The target is a peptidoglycan binding domain-containing protein from Candidatus Levybacteria.

Target sequence: MQQTKKQKLRVKRKKFGLVLMLTGYSILLLTGFSYLVQLRFFPDALISPISKQSFASIAAVLERKKIAYESIEKIDNYYLIRMKDNGEVLIPDKKNLEEQVSSLQLILARLKIEGKTFRRLDFRYEKTVILF

Starting nanobody, numbered sequentially like the target: QVQLVESGGGLVQAGGSLRLSCAASGYVSDDYVFGWFRQAPGKEREGVAAMNGAGDSTLYADSVKGRFTISRDKGKNTVYLQMDSLKPEDTATYYCAAIDLGRADDDNLQWGQGTQVTVSS

Backbone model:
């Protein structure tokens, strides 16, 4: 009876030790992965808050709406977006950005469904102008 | 991958109405764009209406603005095209299409089989 009790406790200790080791290893891996993900740092450029806010805003909206692009350039009163297929998109800075980018999203999807490419999509007019 | 099945086409007199349905099977997210397209015999396929998966934006061809309405029921995974004030020039095969903007590859576009809409004078 005492020997059986001692053996049961020893097996319980061994299983408990194994669980603690596996749990600790898992926590270490998750903590390390989380820490590596959080080690992202690029010092923000020292630019005016309005200019920085404008660029971050248009890039954030494009990425949220799954629009792939190569580059964004601010030109006077509009943004020039260069697409990966060499198309250009011109979005005025004075209009509602969310509405313009949502309209862009639908136009790009329509063109892809139709199998068409474009050279320029110009949102600076009352109606969007498409140059093929 | 989603599969799309259109229904609701038919014969209708000018001035009448039809509602097309596009049932999607498979996973659908807010990253999808849904569209209705039409093709008449001897003509190129043209876009009629589109909406994003979030339902916050729509796009219409000028020829159908004010007469057609695209909508979606997320609970039924179904996209609709309500067609009012139909004209004979609306006669075409109507297709539903979906594009998954969350995928970067060429396999992100799906088509339905089409449904015939015929508008008589």
């Amino acid at each position: 009876m005492q020997q059986t009790k001692k053996q049961k406790l020893r097996v319980k200790r061994k299983k408990f030790g194994l669980v603690l080791m596996l749990t600790g290893y898992s926590i270490l891996l998750l903590t390390g992965f989380s820490y590596l993900v959080q080690l992202r740092f690029f010092p923000d450029a020292l630019i005016s808050p309005i200019s920085k806010q404008s660029f971050a805003s248009i890039a954030a909206v494009l990425e949220r709406k799954k629009i792939a692009y190569e580059s964004i350039e601010k030109i006077d009163n509009y943004y020039l977006i260069r697409m990966k297929d060499n198309g250009e998109v011109l979005i005025p800075d004075k209009k509602n950005l969310e509405e313009q980018v949502s309209s862009l999203q639908l136009i790009l999807a329509r063109l892809k469904i139709e199998g068409k490419t474009f050279r320029r999509l110009d949102f600076r007019y009352e109606k969007t102008v498409i140059l093929f | 991958q989603v599969q799309l099945v259109e229904s609701g086409g038919g014969l209708v007199q000018a001035g009448g109405s039809l509602r097309l349905s596009c049932a999607a099977s498979g996973y659908v997210s807010d990253d999808y764009v849904f569209g209705w397209f039409r093709q008449a015999p001897g003509k190129e396929r043209e876009g009629v209406a589109a909406m994003n998966g979030a339902g916050d934006s729509t796009l219409y061809a000028d020829s159908v603005k004010g007469r057609f309405t695209i909508s979606r029921d997320k609970g039924k995974n179904t996209v609709y095209l309500q067609m009012d004030s139909l004209k004979p020039e609306d006669t075409a095969t109507y297709y539903c299409a979906a594009i998954d903007l969350g995928r970067a590859d060429d396999d992100n576009l799906q088509w339905g089989q089409g449904t015939q809409v015929t508008v008589s004078s």

All structures here are predictions, and whether a mutation strengthens, weakens or preserves binding is decided by computation rather than measurement.

Round 1 changes L to G at position 101 in CDR3, where the leucine rests against target K66 and Q105. With glycine in place, the target is predicted to be engaged worse than by the parent sequence, here the starting nanobody, which stays. G101 only grazes target K65 and Q105. Its neighbours gain polar contacts, including a salt bridge from binder D100 to target K66, but these apparently cannot replace the leucine's bulk in this version of the loop.

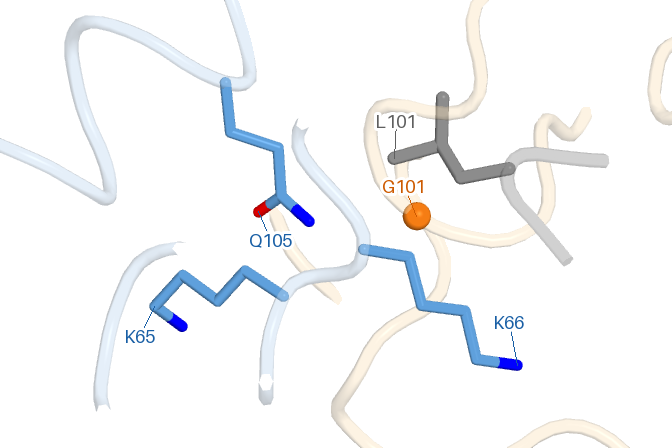
L to G at position 101 near target K65, K66 and Q105, with the old side chain gray, the new one orange and target residues blue. Here and below, any dashes link polar atoms that lie close in one sampled model; the text counts only contacts that most of the models share.

Round 2 changes S to Y at position 57 in CDR2, a serine that brushes target S102, S103 and L106. Upon this mutation, the complex is predicted to form about as readily, so the serine stays. The tyrosine lies against all three residues, but the closer contact brings no evident benefit.

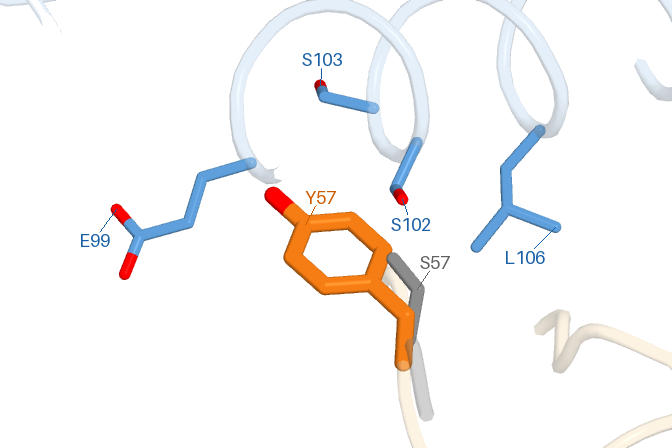
S to Y at position 57, with target E99, S102, S103 and L106.

Round 3 changes A to E at position 50 in CDR2, where alanine just reaches target L106. The computed verdict is beneficial, and this variant becomes the parent sequence. E50 lies against target R110, while binder I99 gains contact with target A109 and I113. A longer, acidic side chain plausibly suits the positively charged arginine.

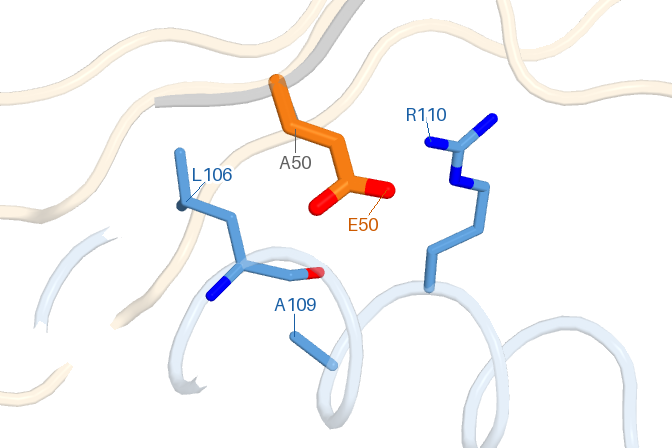
A to E at position 50, with target L106, A109 and R110.

Round 4 combines D to E at position 31 in CDR1 with M to F at 51 and N to R at 52 in CDR2. D31 forms a salt bridge with target K66, M51 skims target L106, and N52 hydrogen bonds to target Q105. Judged against the parent sequence, the trio confers greatly diminished predicted binding and is dropped. No reliable binding arrangement emerges. Larger side chains may crowd the target's helical surface, but none can be singled out.

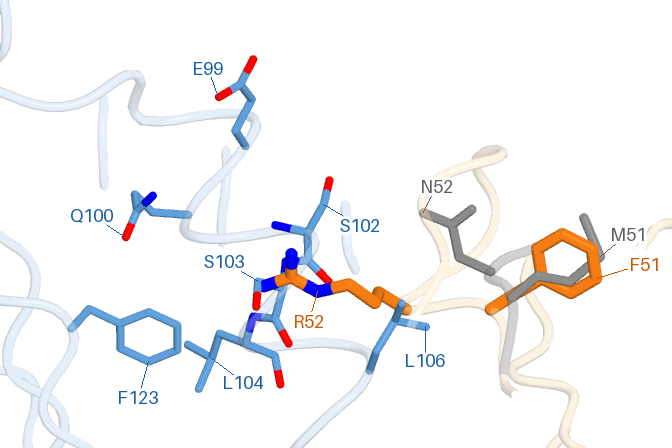
N to R at position 52 and M to F at 51, laid onto the parent's pose near target S102, S103 and L106.

Round 5 makes four mutations: D to E at position 31, V to T at 33, I to M at 99 and G to D at 102. On the target, D31 pairs with K66, V33 touches Q105, L106 and A109, I99 touches A109, K112 and I113, and G102 grazes K66. Given these mutations, binding is expected to diminish, so the parent sequence stands. D102 forms a salt bridge with K66 as E31 loses it, and M99 keeps the same partners. T33 retains only L106, and binder N52 loses its bond to Q105. Thinner contact with the helix may be the cost.

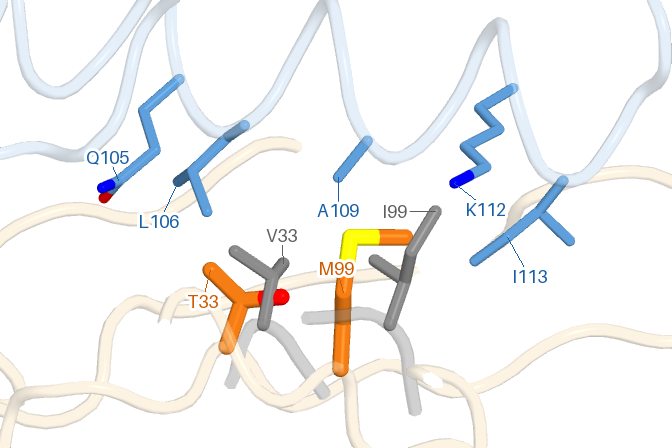
I to M at position 99 and V to T at 33, with target Q105, L106, A109, K112 and I113.

Round 6 changes D to E at position 56 in CDR2, where the aspartate forms a salt bridge with target K65. With glutamate in place, the target is predicted to be engaged better, and the mutation is kept. Yet E56 makes no consistent contact with the target in this structure, so the contacts do not explain the gain.

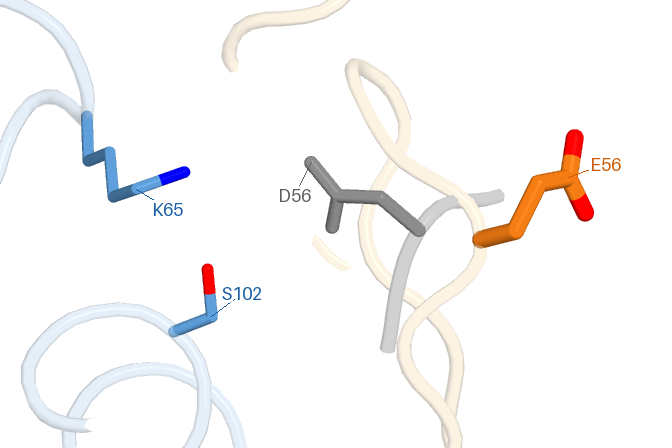
D to E at position 56, with target K65 and S102.

Round 7 changes four CDR3 residues: I to V at position 99, L to G at 101, G to L at 102 and R to W at 103. I99 touches target A109, K112 and I113. L101 touches target Q105 and L108 and makes a backbone hydrogen bond with target A68, G102 makes one with target K66, and R103 has no lasting partner. Upon these mutations, the complex is predicted to form more readily, and all four are carried forward.

V99 keeps only I113 and G101 makes little contact. L102 now bonds to the backbones of both K66 and A68 and nestles against target I67, Q105, L108 and A109. W103 settles among target M83, L108, L111 and F118 and hydrogen bonds to target D85, a natural fit for a large nonpolar ring with an NH group. L102 seems to inherit the job of L101, which could explain why the glycine from round 1 is now tolerated. Still, the credit belongs to the set.

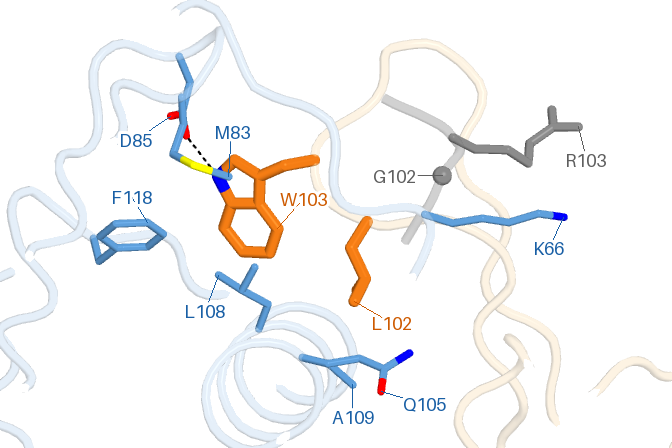
G to L at position 102 and R to W at 103, with the old binder laid onto the new pose near target K66, M83, D85, L108 and F118.

Round 8 changes V to S at position 33, E to A at 50 and W to K at 103. V33 touches target Q105, L106 and A109, E50 has a salt bridge with target R110, and W103 occupies the hydrophobic patch around target M83. The computed verdict is severely detrimental, and the variant is discarded. It finds no dependable position on the target. Stripping nonpolar contact and a charge pair at once is probably too much, though the effects cannot be separated.

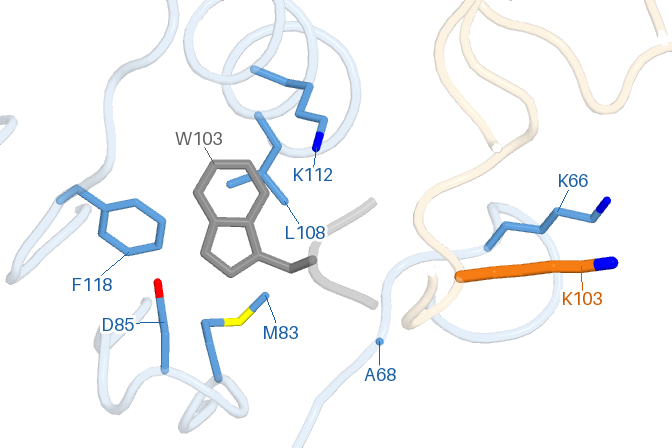
W to K at position 103, laid onto the parent's pose near target M83, D85, L108, K112 and F118.

Round 9 changes G to A at position 53, a CDR2 residue with no regular target contact. Judged against the parent sequence, it confers essentially no change in predicted binding and is not kept. The alanine also stays clear of the target, although binder D31 gains contact with target K65 and Q105.

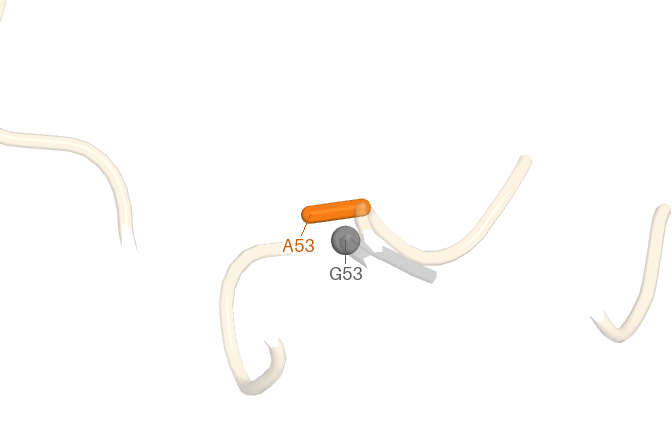
G to A at position 53, with no target residue close enough to draw.

Round 10 changes E back to D at position 56. In this parent structure, the glutamate sits near the like charge of target E98. Given the reversal, binding is expected to be about unaltered, and E56 stays. The aspartate has no stable partner, so the advantage from round 6 may depend on the rest of the binder.

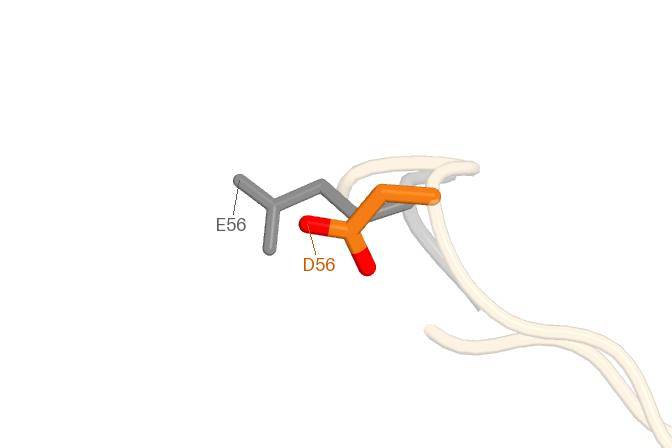
E to D at position 56, with no target residue close enough to draw.

Round 11 changes V to I at position 28, a CDR1 residue without a steady target partner. With isoleucine in place, the target is predicted to be engaged about as well, and the valine remains. The isoleucine finds no partner either, probably why this conservative swap matters little.

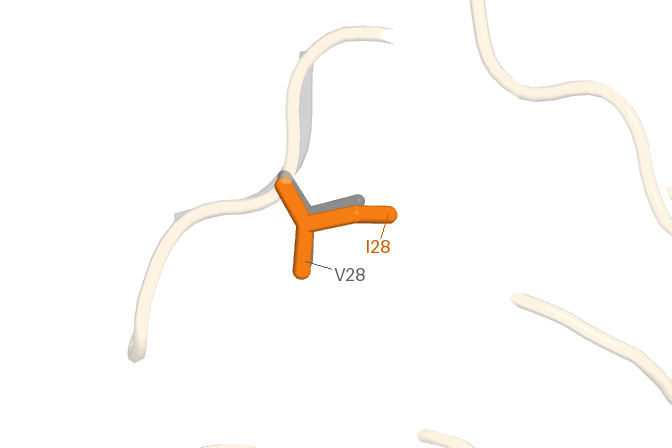
V to I at position 28, with no target residue close enough to draw.

Round 12 changes G to A at position 53, D to N at 100 and D to E at 107. G53 is out of contact, while in CDR3, D100 and D107 form salt bridges with target K66 and K112 respectively. Upon these mutations, the complex is predicted to form more readily, giving a new parent sequence. A53 remains out of contact and N100 gives up its bridge, but the longer E107 both pairs with K112 and lies along it. Since A53 was neutral alone, the CDR3 mutations are the likelier contributors, though neither is isolated.

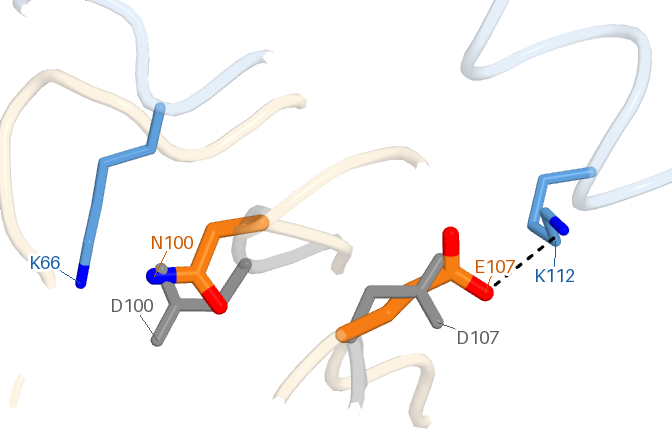
D to E at position 107 and D to N at 100, with target K66 and K112.

Round 13 changes E to Y at position 56, where the glutamate now forms a salt bridge with target K65. The computed verdict is inconsequential, so E56 is retained. The tyrosine hydrogen bonds to target K65, E98 and S102, perhaps an even trade for the charge pair.

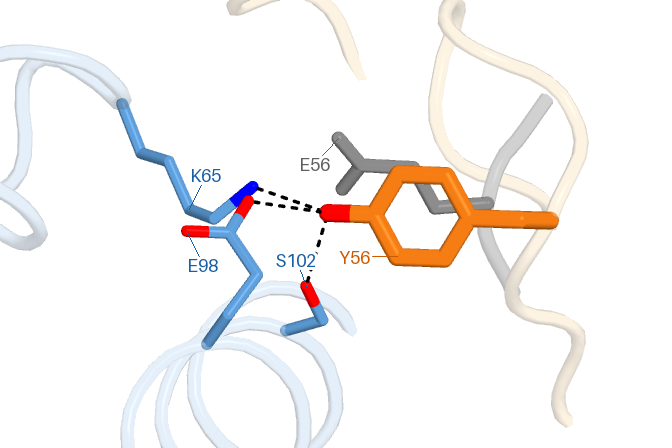
E to Y at position 56, with target K65, E98 and S102.

Round 14 changes D to G at position 31, E to A at 50, L to F at 102 and W to F at 103. On the target, D31 pairs with K66, E50 pairs with R110, L102 bonds to the K66 and A68 backbones, and W103 bonds to D85. Judged against the parent sequence, the set confers diminished predicted binding and is left behind. Both phenylalanines preserve much of the nonpolar contact, but F103 cannot donate the hydrogen bond, and G31 and A50 lose their salt bridges. The missing polar interactions are a plausible cause.

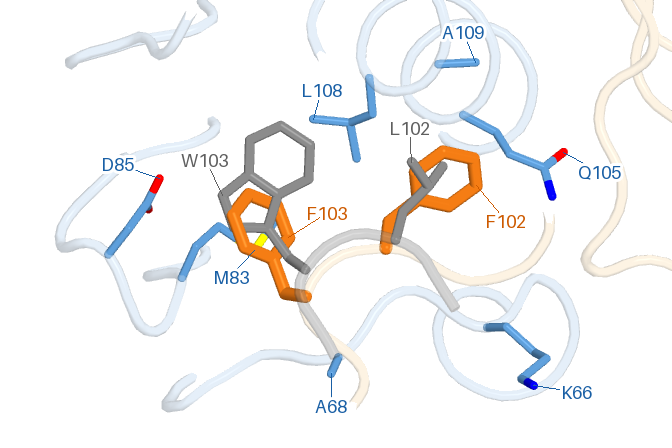
W to F at position 103 and L to F at 102, with target K66, M83, D85, L108 and nearby residues.

Round 15 changes G to T at position 101, L to I at 102 and E to D at 107. G101 grazes target K66, L102 lies against target Q105, L108 and A109, and E107 pairs with target K112. Given these mutations, binding is expected to be much weaker, and the parent sequence holds. T101 hydrogen bonds to the backbone of target K65, but I102 loses those helix contacts and the A68 bond, and D107 hardly reaches K112. Adjacent residues that branch close to the backbone may distort the loop.

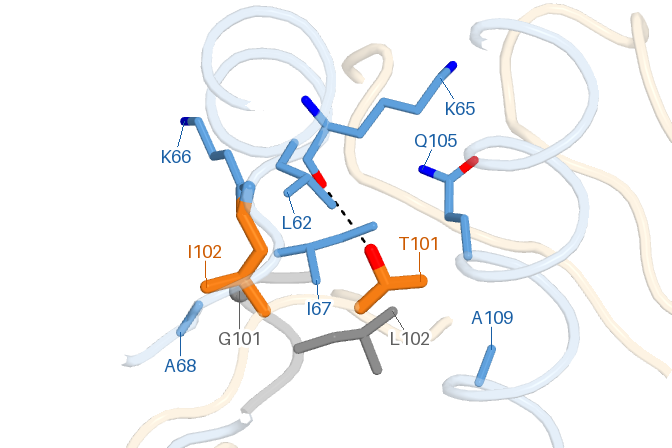
L to I at position 102 and G to T at 101, with target K65, K66, I67, A68, Q105 and A109.

Round 16 changes D to W at position 31, N to V at 52, T to W at 58 and L to I at 102. On the target, D31 pairs with K66, N52 bonds to S102, T58 skims L106, and L102 links the K66 and A68 backbones to the helix. With all four in place, the target is predicted to be engaged far worse, and none is kept. This time I102 preserves the leucine's contacts, while W58 adds little. W31 and V52 touch the target but lose the salt bridge and the S102 bond, and binder W103 loses its bond to target D85. Nonpolar contact seems a poor substitute for these interactions.

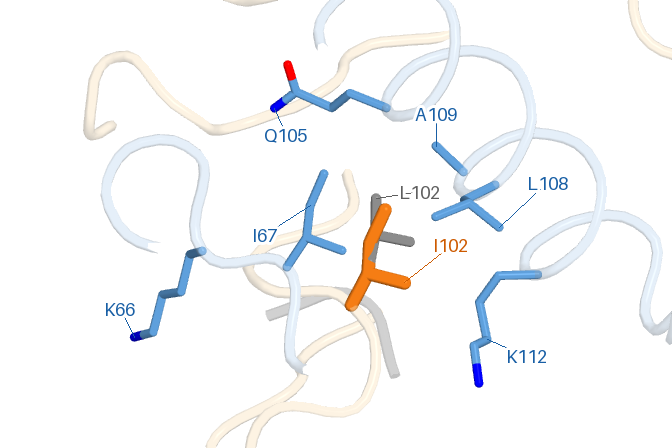
L to I at position 102, with target K66, I67, Q105, L108, A109 and K112.

Round 17 changes D to F at position 31, Y to R at 32, S to G at 57 and L to F at 102. On the target, D31 pairs with K66, Y32 brushes Q105, S57 bonds to S102, and L102 touches Q105, L108 and A109. Upon these mutations, the complex is predicted to form far less readily, so they are set aside. F31 loses contact, G57 loses its bond, and R32 brings a positive charge beside K66, likely an unfavorable exchange. F102 keeps its backbone bonds, but neighbouring W103 loses target M83 and D85.

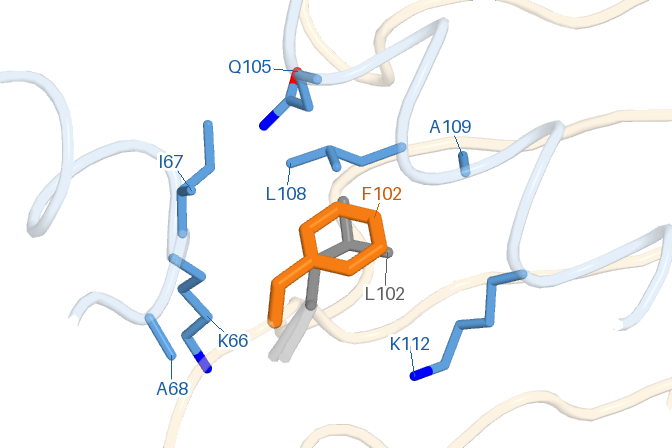
L to F at position 102, with target K66, A68, Q105, L108, A109 and K112.

The best design overall comes from round 12. It carries E50, A53, E56, V99, N100, G101, L102, W103 and E107, and is predicted to bind far better than the starting nanobody, with a confidently modelled interface.

Final sequence: QVQLVESGGGLVQAGGSLRLSCAASGYVSDDYVFGWFRQAPGKEREGVAEMNAAGESTLYADSVKGRFTISRDKGKNTVYLQMDSLKPEDTATYYCAAVNGLWADDENLQWGQGTQVTVSS

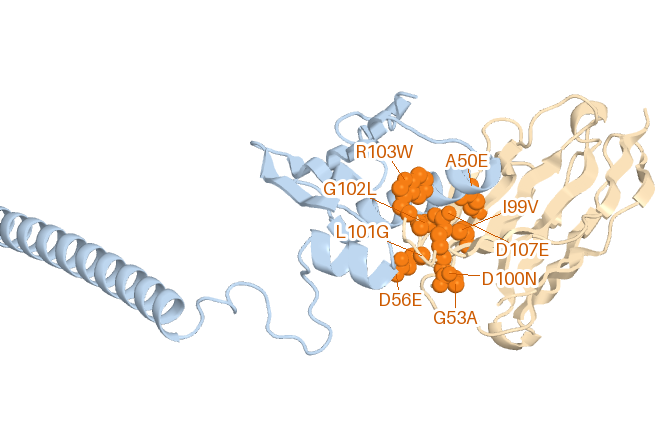
The final complex, with the target pale blue, the binder pale orange and side chains that differ from the start as orange spheres.

The predictions favor a binder with a nonpolar center and acidic edges. In CDR3, they favor leucine at 102, lying against the helix while its backbone pairs with target K66 and A68. Beside it, tryptophan at 103 covers target M83, L108 and F118 and bonds to target D85. Binder V33, F37, L59, A97 and V99 supply nonpolar contact along target L106, I107, A109 and I113, while the backbone of binder G47 bonds to target E114.

Around this center, binder D31, E50 and E107 meet target K66, R110 and K112, and binder N52 and S57 offer small polar groups to target S102. Position 50 has the clearest support from a single mutation. Position 56 is more permissive, and the conservative swaps at 28 and 53 matter little alone.

The predictions discourage removing the acids at 31 and 50, placing a positive charge near target K66, making position 33 polar, or replacing L102 and W103. These warnings all come from combined mutations, so they are firmer about the overall pattern than about any one residue.